# Mutating a nanobody against a bacterial stress-response A/B barrel protein

The target is a bacterial stress-response A/B barrel domain-containing protein, or possibly one domain of it: MIKHVVVIKFKKDTGKNGIDKLEKKLGALPEQIAEIIKYEFGCDVLRSERSYDFTIVSVFDSLETLSKYIIHPKHQEVAGLIKEMSDSTIVVDFES

The starting binder is a nanobody (VHH): EVQLVESGGGLVQAGGSLRLSCVASGITNDKDFHAWYRQPPGNERDWVATIYEDITLYADSVKGRFTVSRDNAKNTLYLQMNSLEPEDTATYYCWDGEDEIWGQGTLVTVSS

The site is a helical surface of the target. The binder's framework Tyr37 hydrogen-bonds to target Glu64, and its Trp47 covers target Leu63, Glu64 and Ser67. The CDR loops also reach target Lys68, Ile70, Ile71, Pro73 and Gln76. Numbering is sequential along each chain, with no antibody scheme.

Every structure and binding effect described here is a computed prediction, not a measurement. Each mutant is built from and compared with the template, meaning the best design so far. Mutations are always in the binder.

## CDR2 and the helical face

Carrying Tyr52Asn and Glu98Thr, the binder is predicted to bind far worse than the template. Tyr52 in CDR2 lies against target Ile70, Ile71 and Gln76 and hydrogen-bonds to Gln76, while Glu98 in CDR3 rests on target Pro73. The mutant has no reliable docking position. Asparagine may be too short to replace the tyrosine, but the two mutations cannot be separated here.

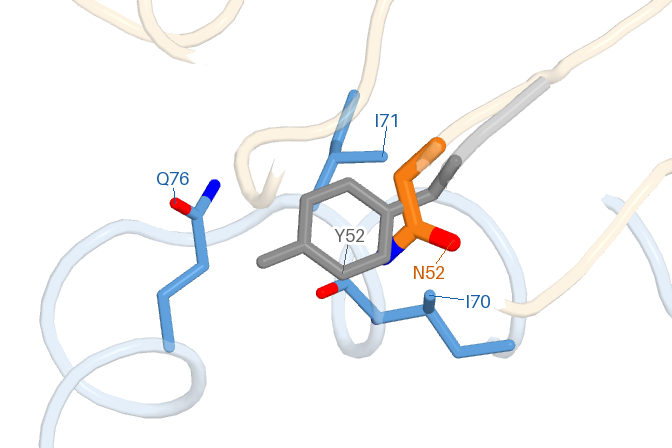
Tyr52Asn laid onto the template's pose near target Ile70, Ile71 and Gln76, with the old side chain gray, the new one orange and target residues blue. These views use one predicted model apiece and draw its polar contacts as dashes; only those that persist from model to model count as bonds in the text.

Tyr52Gln alone renders the binder far less sticky toward the target in the prediction. Glutamine can form hydrogen bonds, but it offers target Ile70 and Ile71 less nonpolar surface than a ring does, and no convincing complex emerges. This template appears to depend on the tyrosine's contacts.

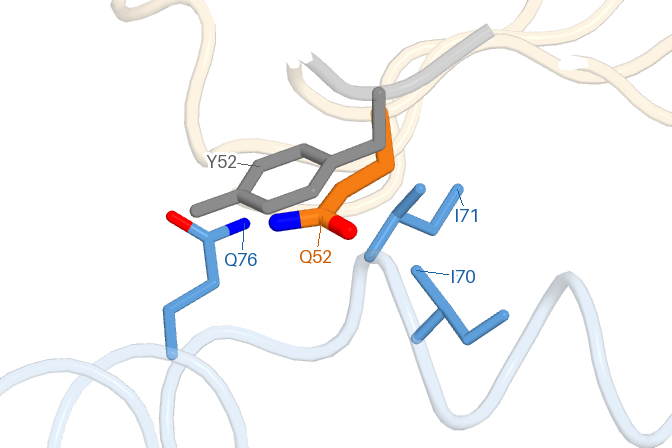
Tyr52Gln laid onto the template's pose beside target Ile70, Ile71 and Gln76.

Next is Thr50His, and the result is a far looser predicted binder. Thr50 in CDR2 sits against target Ser67 and hydrogen-bonds to it. With histidine the placement becomes uncertain, perhaps because the larger ring cannot reproduce a close pairing between small hydroxyl-bearing residues.

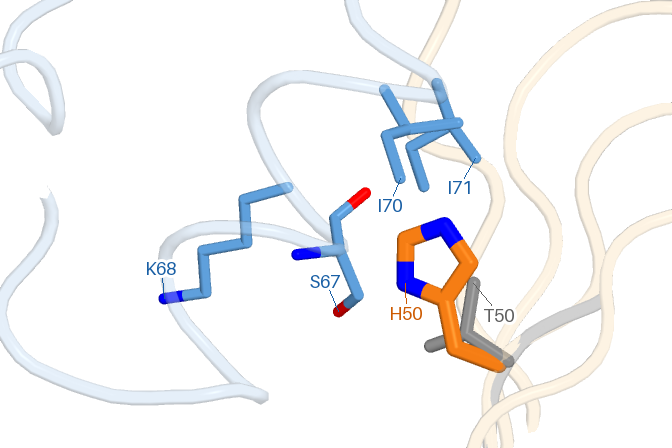
Thr50His laid onto the template's pose, with target Ser67, Lys68, Ile70 and Ile71.

With Tyr52His and Trp95Leu, the binder is expected to bind far worse than the template. Histidine keeps a ring at 52, though a smaller, more polar one, and leucine replaces the CDR3 indole that leans on target Lys68. No dependable pose results, and either mutation could be responsible.

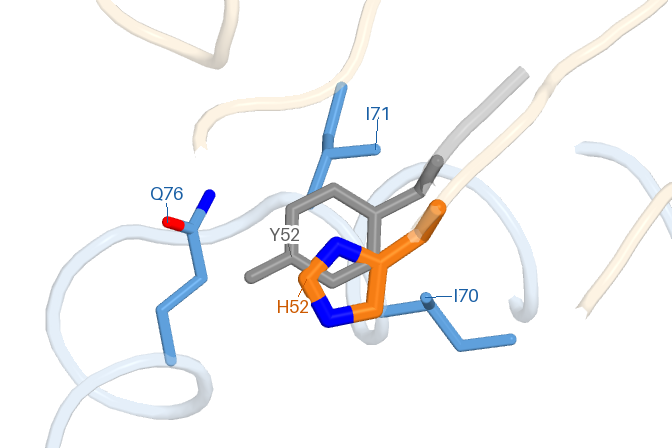
Tyr52His with target Ile70, Ile71 and Gln76.

Ile55Met makes the modelled binder much less sticky. Ile55 in CDR2 only grazes target Ile70, yet the methionine mutant finds no clear binding position. So light a contact does not explain the loss. The branched side chain may help shape the loop.

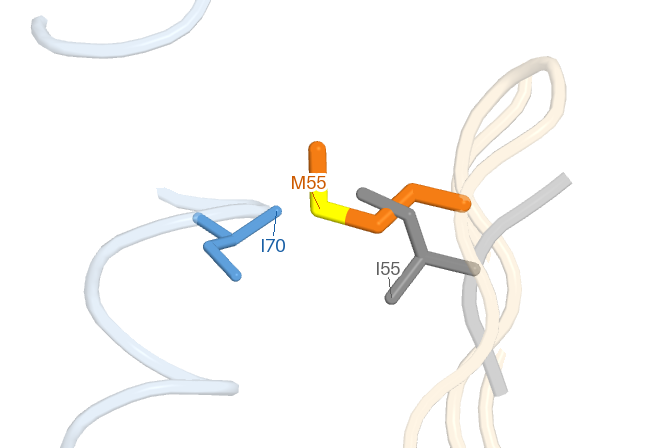
Ile55Met next to target Ile70.

## CDR3 and position 52

The mutation under test is Glu98Ser, and the binder is predicted to be about as tight as the template. Serine gives up the contact with target Pro73, while the binder's Trp95 picks up target Ile71. The Pro73 contact looks dispensable, or is at least compensated. The template stays unchanged.

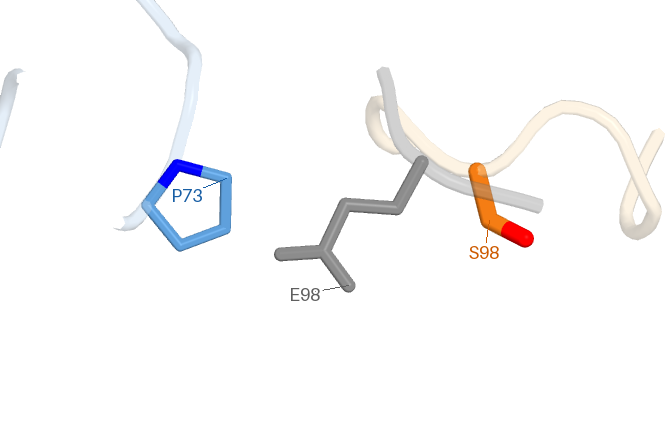
Glu98Ser near target Pro73.

Carrying Tyr52Met and Gly97Tyr, the binder has far worse predicted binding. Methionine lacks the hydroxyl that Tyr52 offers target Gln76, and a large ring replaces a CDR3 glycine that just skims target Ile71. The complex is no longer well defined. Lost contacts, crowding or a strained loop could each contribute.

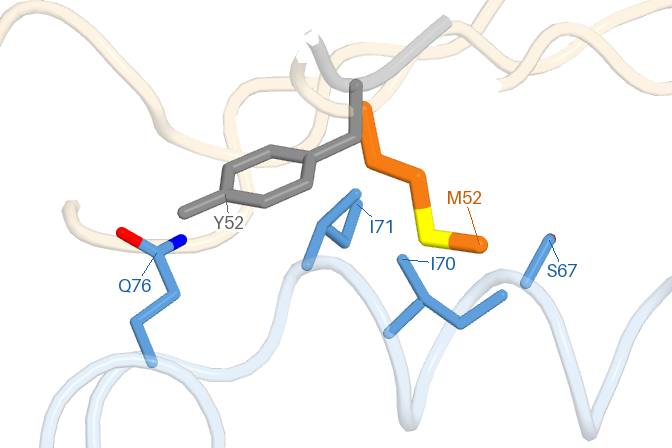
Tyr52Met laid onto the template's pose, with target Ser67, Ile70, Ile71 and Gln76.

Asp96His leaves the binder far less sticky in the calculation. Asp96 in CDR3 has only a glancing contact with target Ile71, and the mutant cannot be placed with confidence. The contacts do not account for this, though the aspartate's charge or shape could matter to the loop.

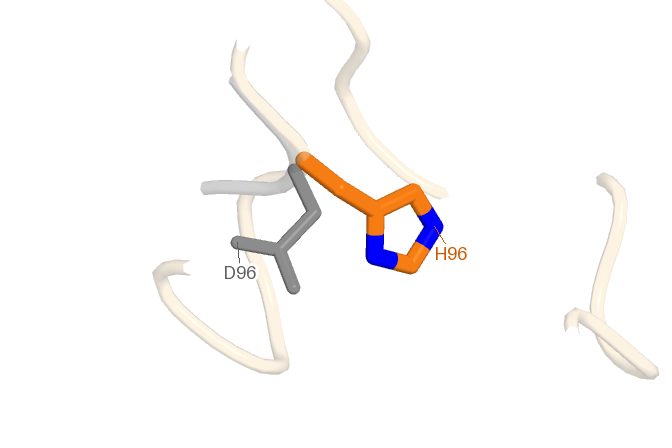
Asp96His laid onto the template's pose, with no target residue close enough to be drawn.

Then comes Tyr52Ile, which gives a far looser computed binder. Isoleucine might seem a natural partner for target Ile70 and Ile71, but it is shorter than tyrosine and its side chain cannot hydrogen-bond to target Gln76. No trustworthy pose appears, which suggests that hydrophobicity alone is not enough here.

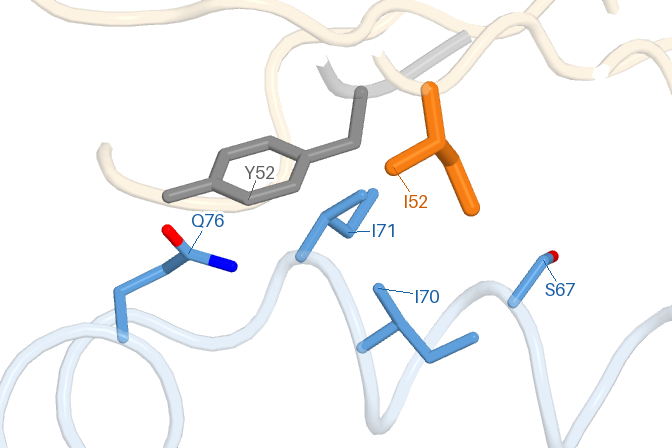
Tyr52Ile among target Ser67, Ile70, Ile71 and Gln76.

## Across the three loops

With Leu57Phe, the binder is predicted to bind better than the template. Leu57 in CDR2 touches target Leu63, whereas phenylalanine lies across target Leu66, Ser67 and Ile70. The broad, flat ring probably buries more of this largely nonpolar stretch of helix. This mutant becomes the template.

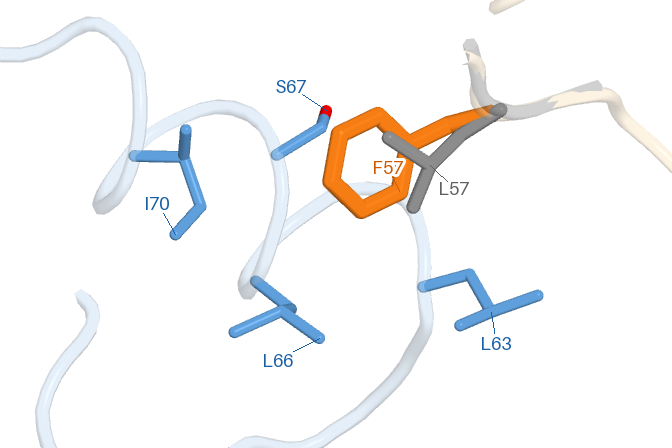
Leu57Phe with target Leu63, Leu66, Ser67 and Ile70.

Tyr52Gln together with Trp95Asn renders the binder far stickier in the prediction. In the Phe57 template, Tyr52 still touches target Ile70, Ile71 and Gln76 but no longer makes its hydrogen bond. Gln52 keeps those contacts and restores the bond to Gln76. Asn95 has no lasting target contact, so the indole's contact with target Lys68 is gone. The binder's Asp96 settles against target Ile71, and its Glu98 leaves target Pro73.

The same Tyr52Gln was strongly unfavorable on the starting design, so its effect seems to depend on Phe57, Asn95 or both. Removing the bulky tryptophan may let CDR3 sit differently, but no mutant isolates that change. Both mutations join Phe57 in the template.

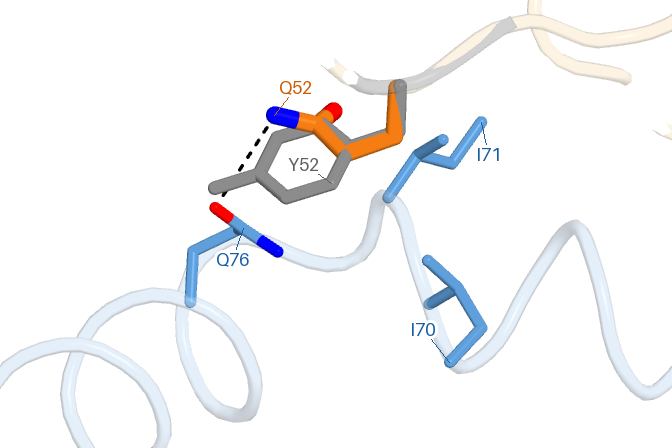
Tyr52Gln against target Ile70, Ile71 and Gln76.

The next mutation is His34Ile, and the modelled binder is far looser than the template. His34 in CDR1 rests against target Ile71, a contact isoleucine does not hold. The binder shifts, and its Phe33 meets Ile71 instead. Its Tyr37 loses the hydrogen bond to target Glu64, Thr50 comes off target Ile71, and Gln52 loses its packing against target Gln76. The histidine seems to help seat the whole binder.

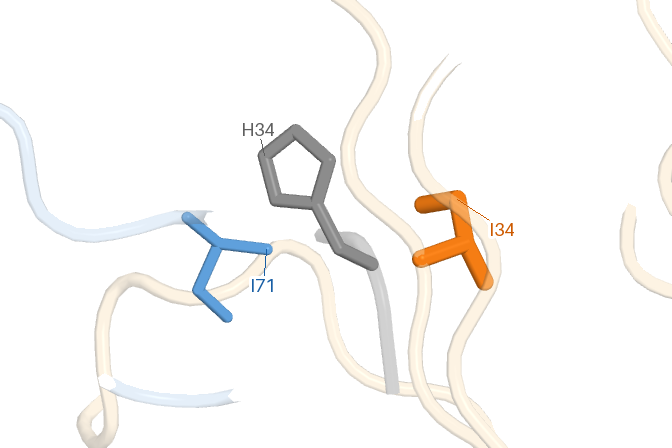
His34Ile near target Ile71.

## Along CDR2

Carrying Glu53Pro and Phe57Asn, the binder is expected to bind far worse. Glu53 only brushes target Gln76, but proline restricts the backbone, and asparagine removes the ring covering target Leu66, Ser67 and Ile70. Either could explain why no credible complex is found.

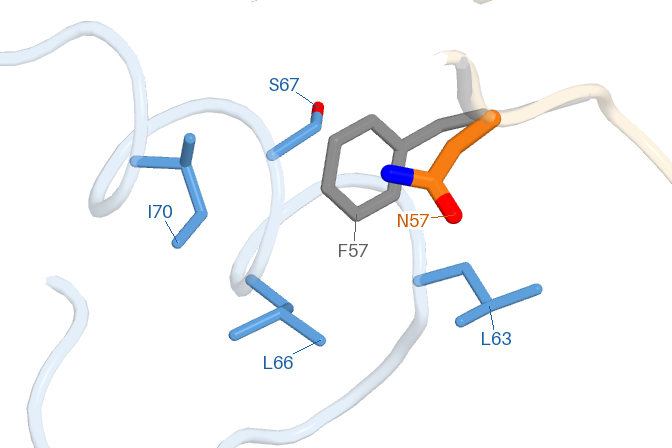
Phe57Asn laid onto the template's pose, with target Leu63, Leu66, Ser67 and Ile70.

Ile51Leu with Phe57Ile makes the binder less sticky by prediction. Position 51 stays at the fringe of target Ile71 with either side chain. Ile57 touches target Leu63 and Ser67 but gives up Leu66 and Ile70. The binder's Ile55 moves against target Ile70, while its Thr50 loses target Ile71. This fits a preference for phenylalanine at 57, although Leu51 may share the cost.

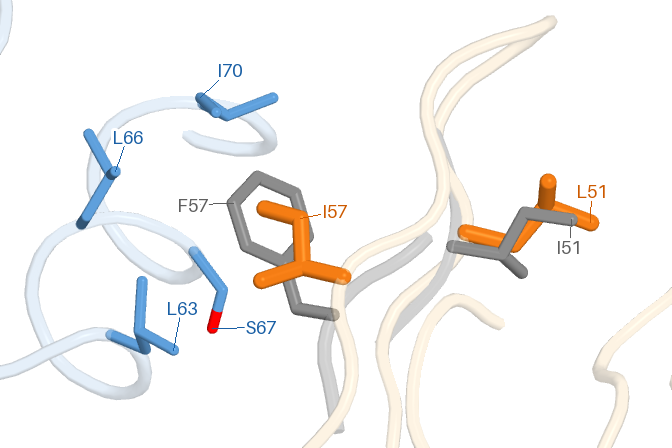
Phe57Ile and Ile51Leu, with target Leu63, Leu66, Ser67 and Ile70.

## Positions 96, 53 and 57

Now it is Asp96Thr being tested, and the outcome is a far looser predicted binder. Asp96 lies against target Ile71 in this template, but threonine scarcely reaches it, and the binder's Thr50 loses Ile71 too. Since threonine is similar in size, the aspartate's shape or charge may be what holds this arrangement together.

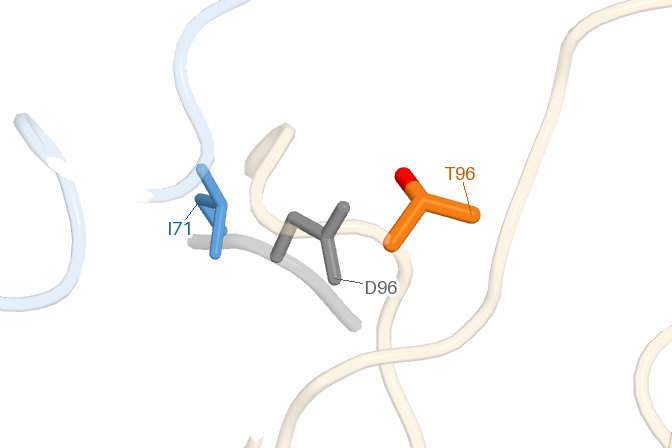
Asp96Thr beside target Ile71.

With Asp96Tyr, the binder's computed binding is far worse than the template's. A ring could in principle cover more of target Ile71 than aspartate does, but the mutant has no settled pose. As with histidine and threonine, losing the aspartate itself may be the problem, and extra bulk may add to it.

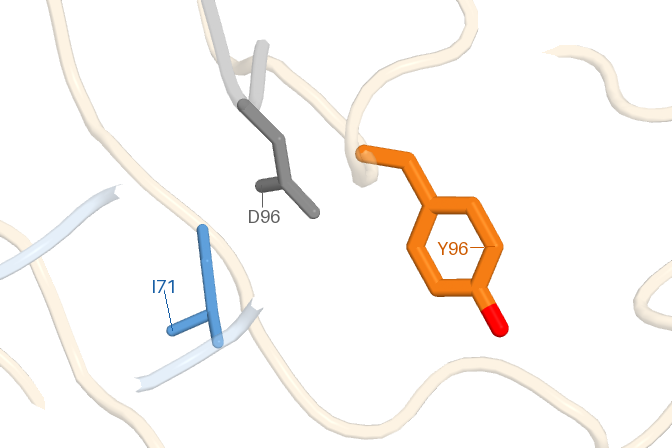
Asp96Tyr laid onto the template's pose near target Ile71.

Glu53Phe and Phe57Trp together leave the binder far less sticky in the model. Position 53 trades its faint contact with target Gln76 for one with target Lys83, and Trp57 keeps target Ser67 and Ile70 but loses Leu66. The binder moves, bringing its Phe33 onto target Ile70, Ile71 and Gln76. Its His34 and Thr50 both leave target Ile71, and its Tyr37 loses the bond to target Glu64. Either large ring could be driving a shift whose new contacts apparently do not repay the lost ones.

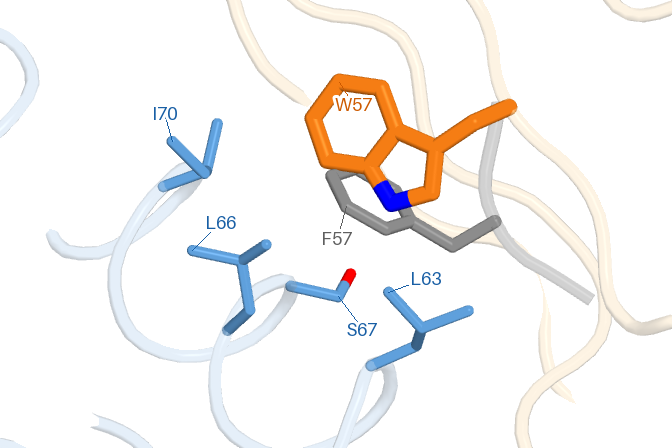
Phe57Trp with target Leu63, Leu66, Ser67 and Ile70.

The pair evaluated next is Glu53Ala and Asp96Trp, and the binder is predicted to be far looser. Alanine trims a side chain at the edge of target Gln76, while tryptophan replaces the aspartate against target Ile71. No firm pose emerges. The other mutants at 96 make tryptophan the likelier cause, but alanine is not tested alone.

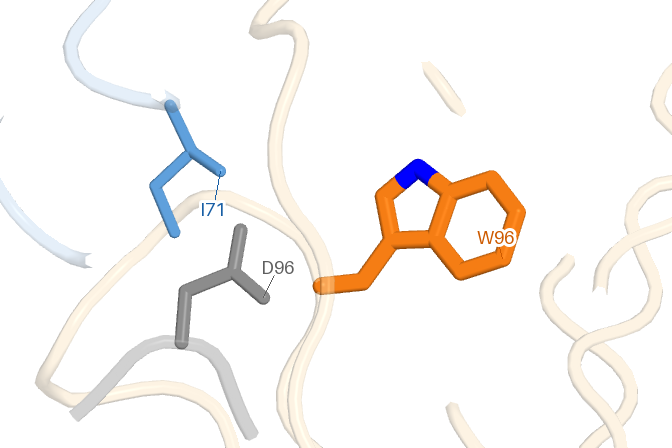
Asp96Trp near target Ile71.

## What this target wants

The best design carries Tyr52Gln, Leu57Phe and Trp95Asn. It has a confidently modelled interface and is predicted to bind far better than the starting nanobody: EVQLVESGGGLVQAGGSLRLSCVASGITNDKDFHAWYRQPPGNERDWVATIQEDITFYADSVKGRFTVSRDNAKNTLYLQMNSLEPEDTATYYCNDGEDEIWGQGTLVTVSS

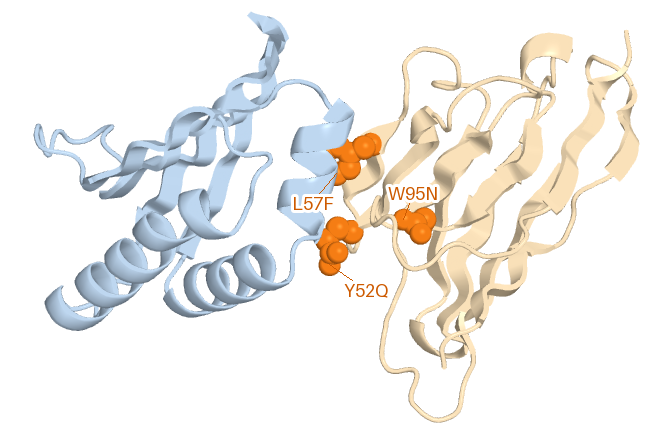
The final complex, with the target pale blue, the binder pale orange and the side chains that differ from the start as orange spheres.

The predictions favor a binder that covers the target's exposed nonpolar helix residues and hydrogen-bonds to the polar ones beside them. Binder position 57 does best with phenylalanine across target Leu66, Ser67 and Ile70. Target Ile71 is surrounded by the binder's His34, Thr50, Gln52 and Asp96, so a hydrophobic target residue need not be met with hydrophobic side chains.

The hydrogen bonds to preserve run from binder Thr50 to target Ser67, from Gln52 to target Gln76, and from Tyr37 to target Glu64. Framework Trp47 covers target Leu63 and Glu64, though neither framework residue is tested by mutation. Glutamine at 52 is favored only in the company of Phe57 and Asn95, so carry the three together. Steady contacts with target Lys68 and Pro73 appear optional.

The predictions argue against replacing the binder's Asp96, enlarging Thr50 to histidine, or swapping His34 for isoleucine. Asparagine, isoleucine and tryptophan at 57 all fare worse than phenylalanine, though each comes with a second mutation. Finally, a light contact does not mark a free position: Ile55 hardly meets the target in the starting design, yet methionine there sharply weakens predicted binding.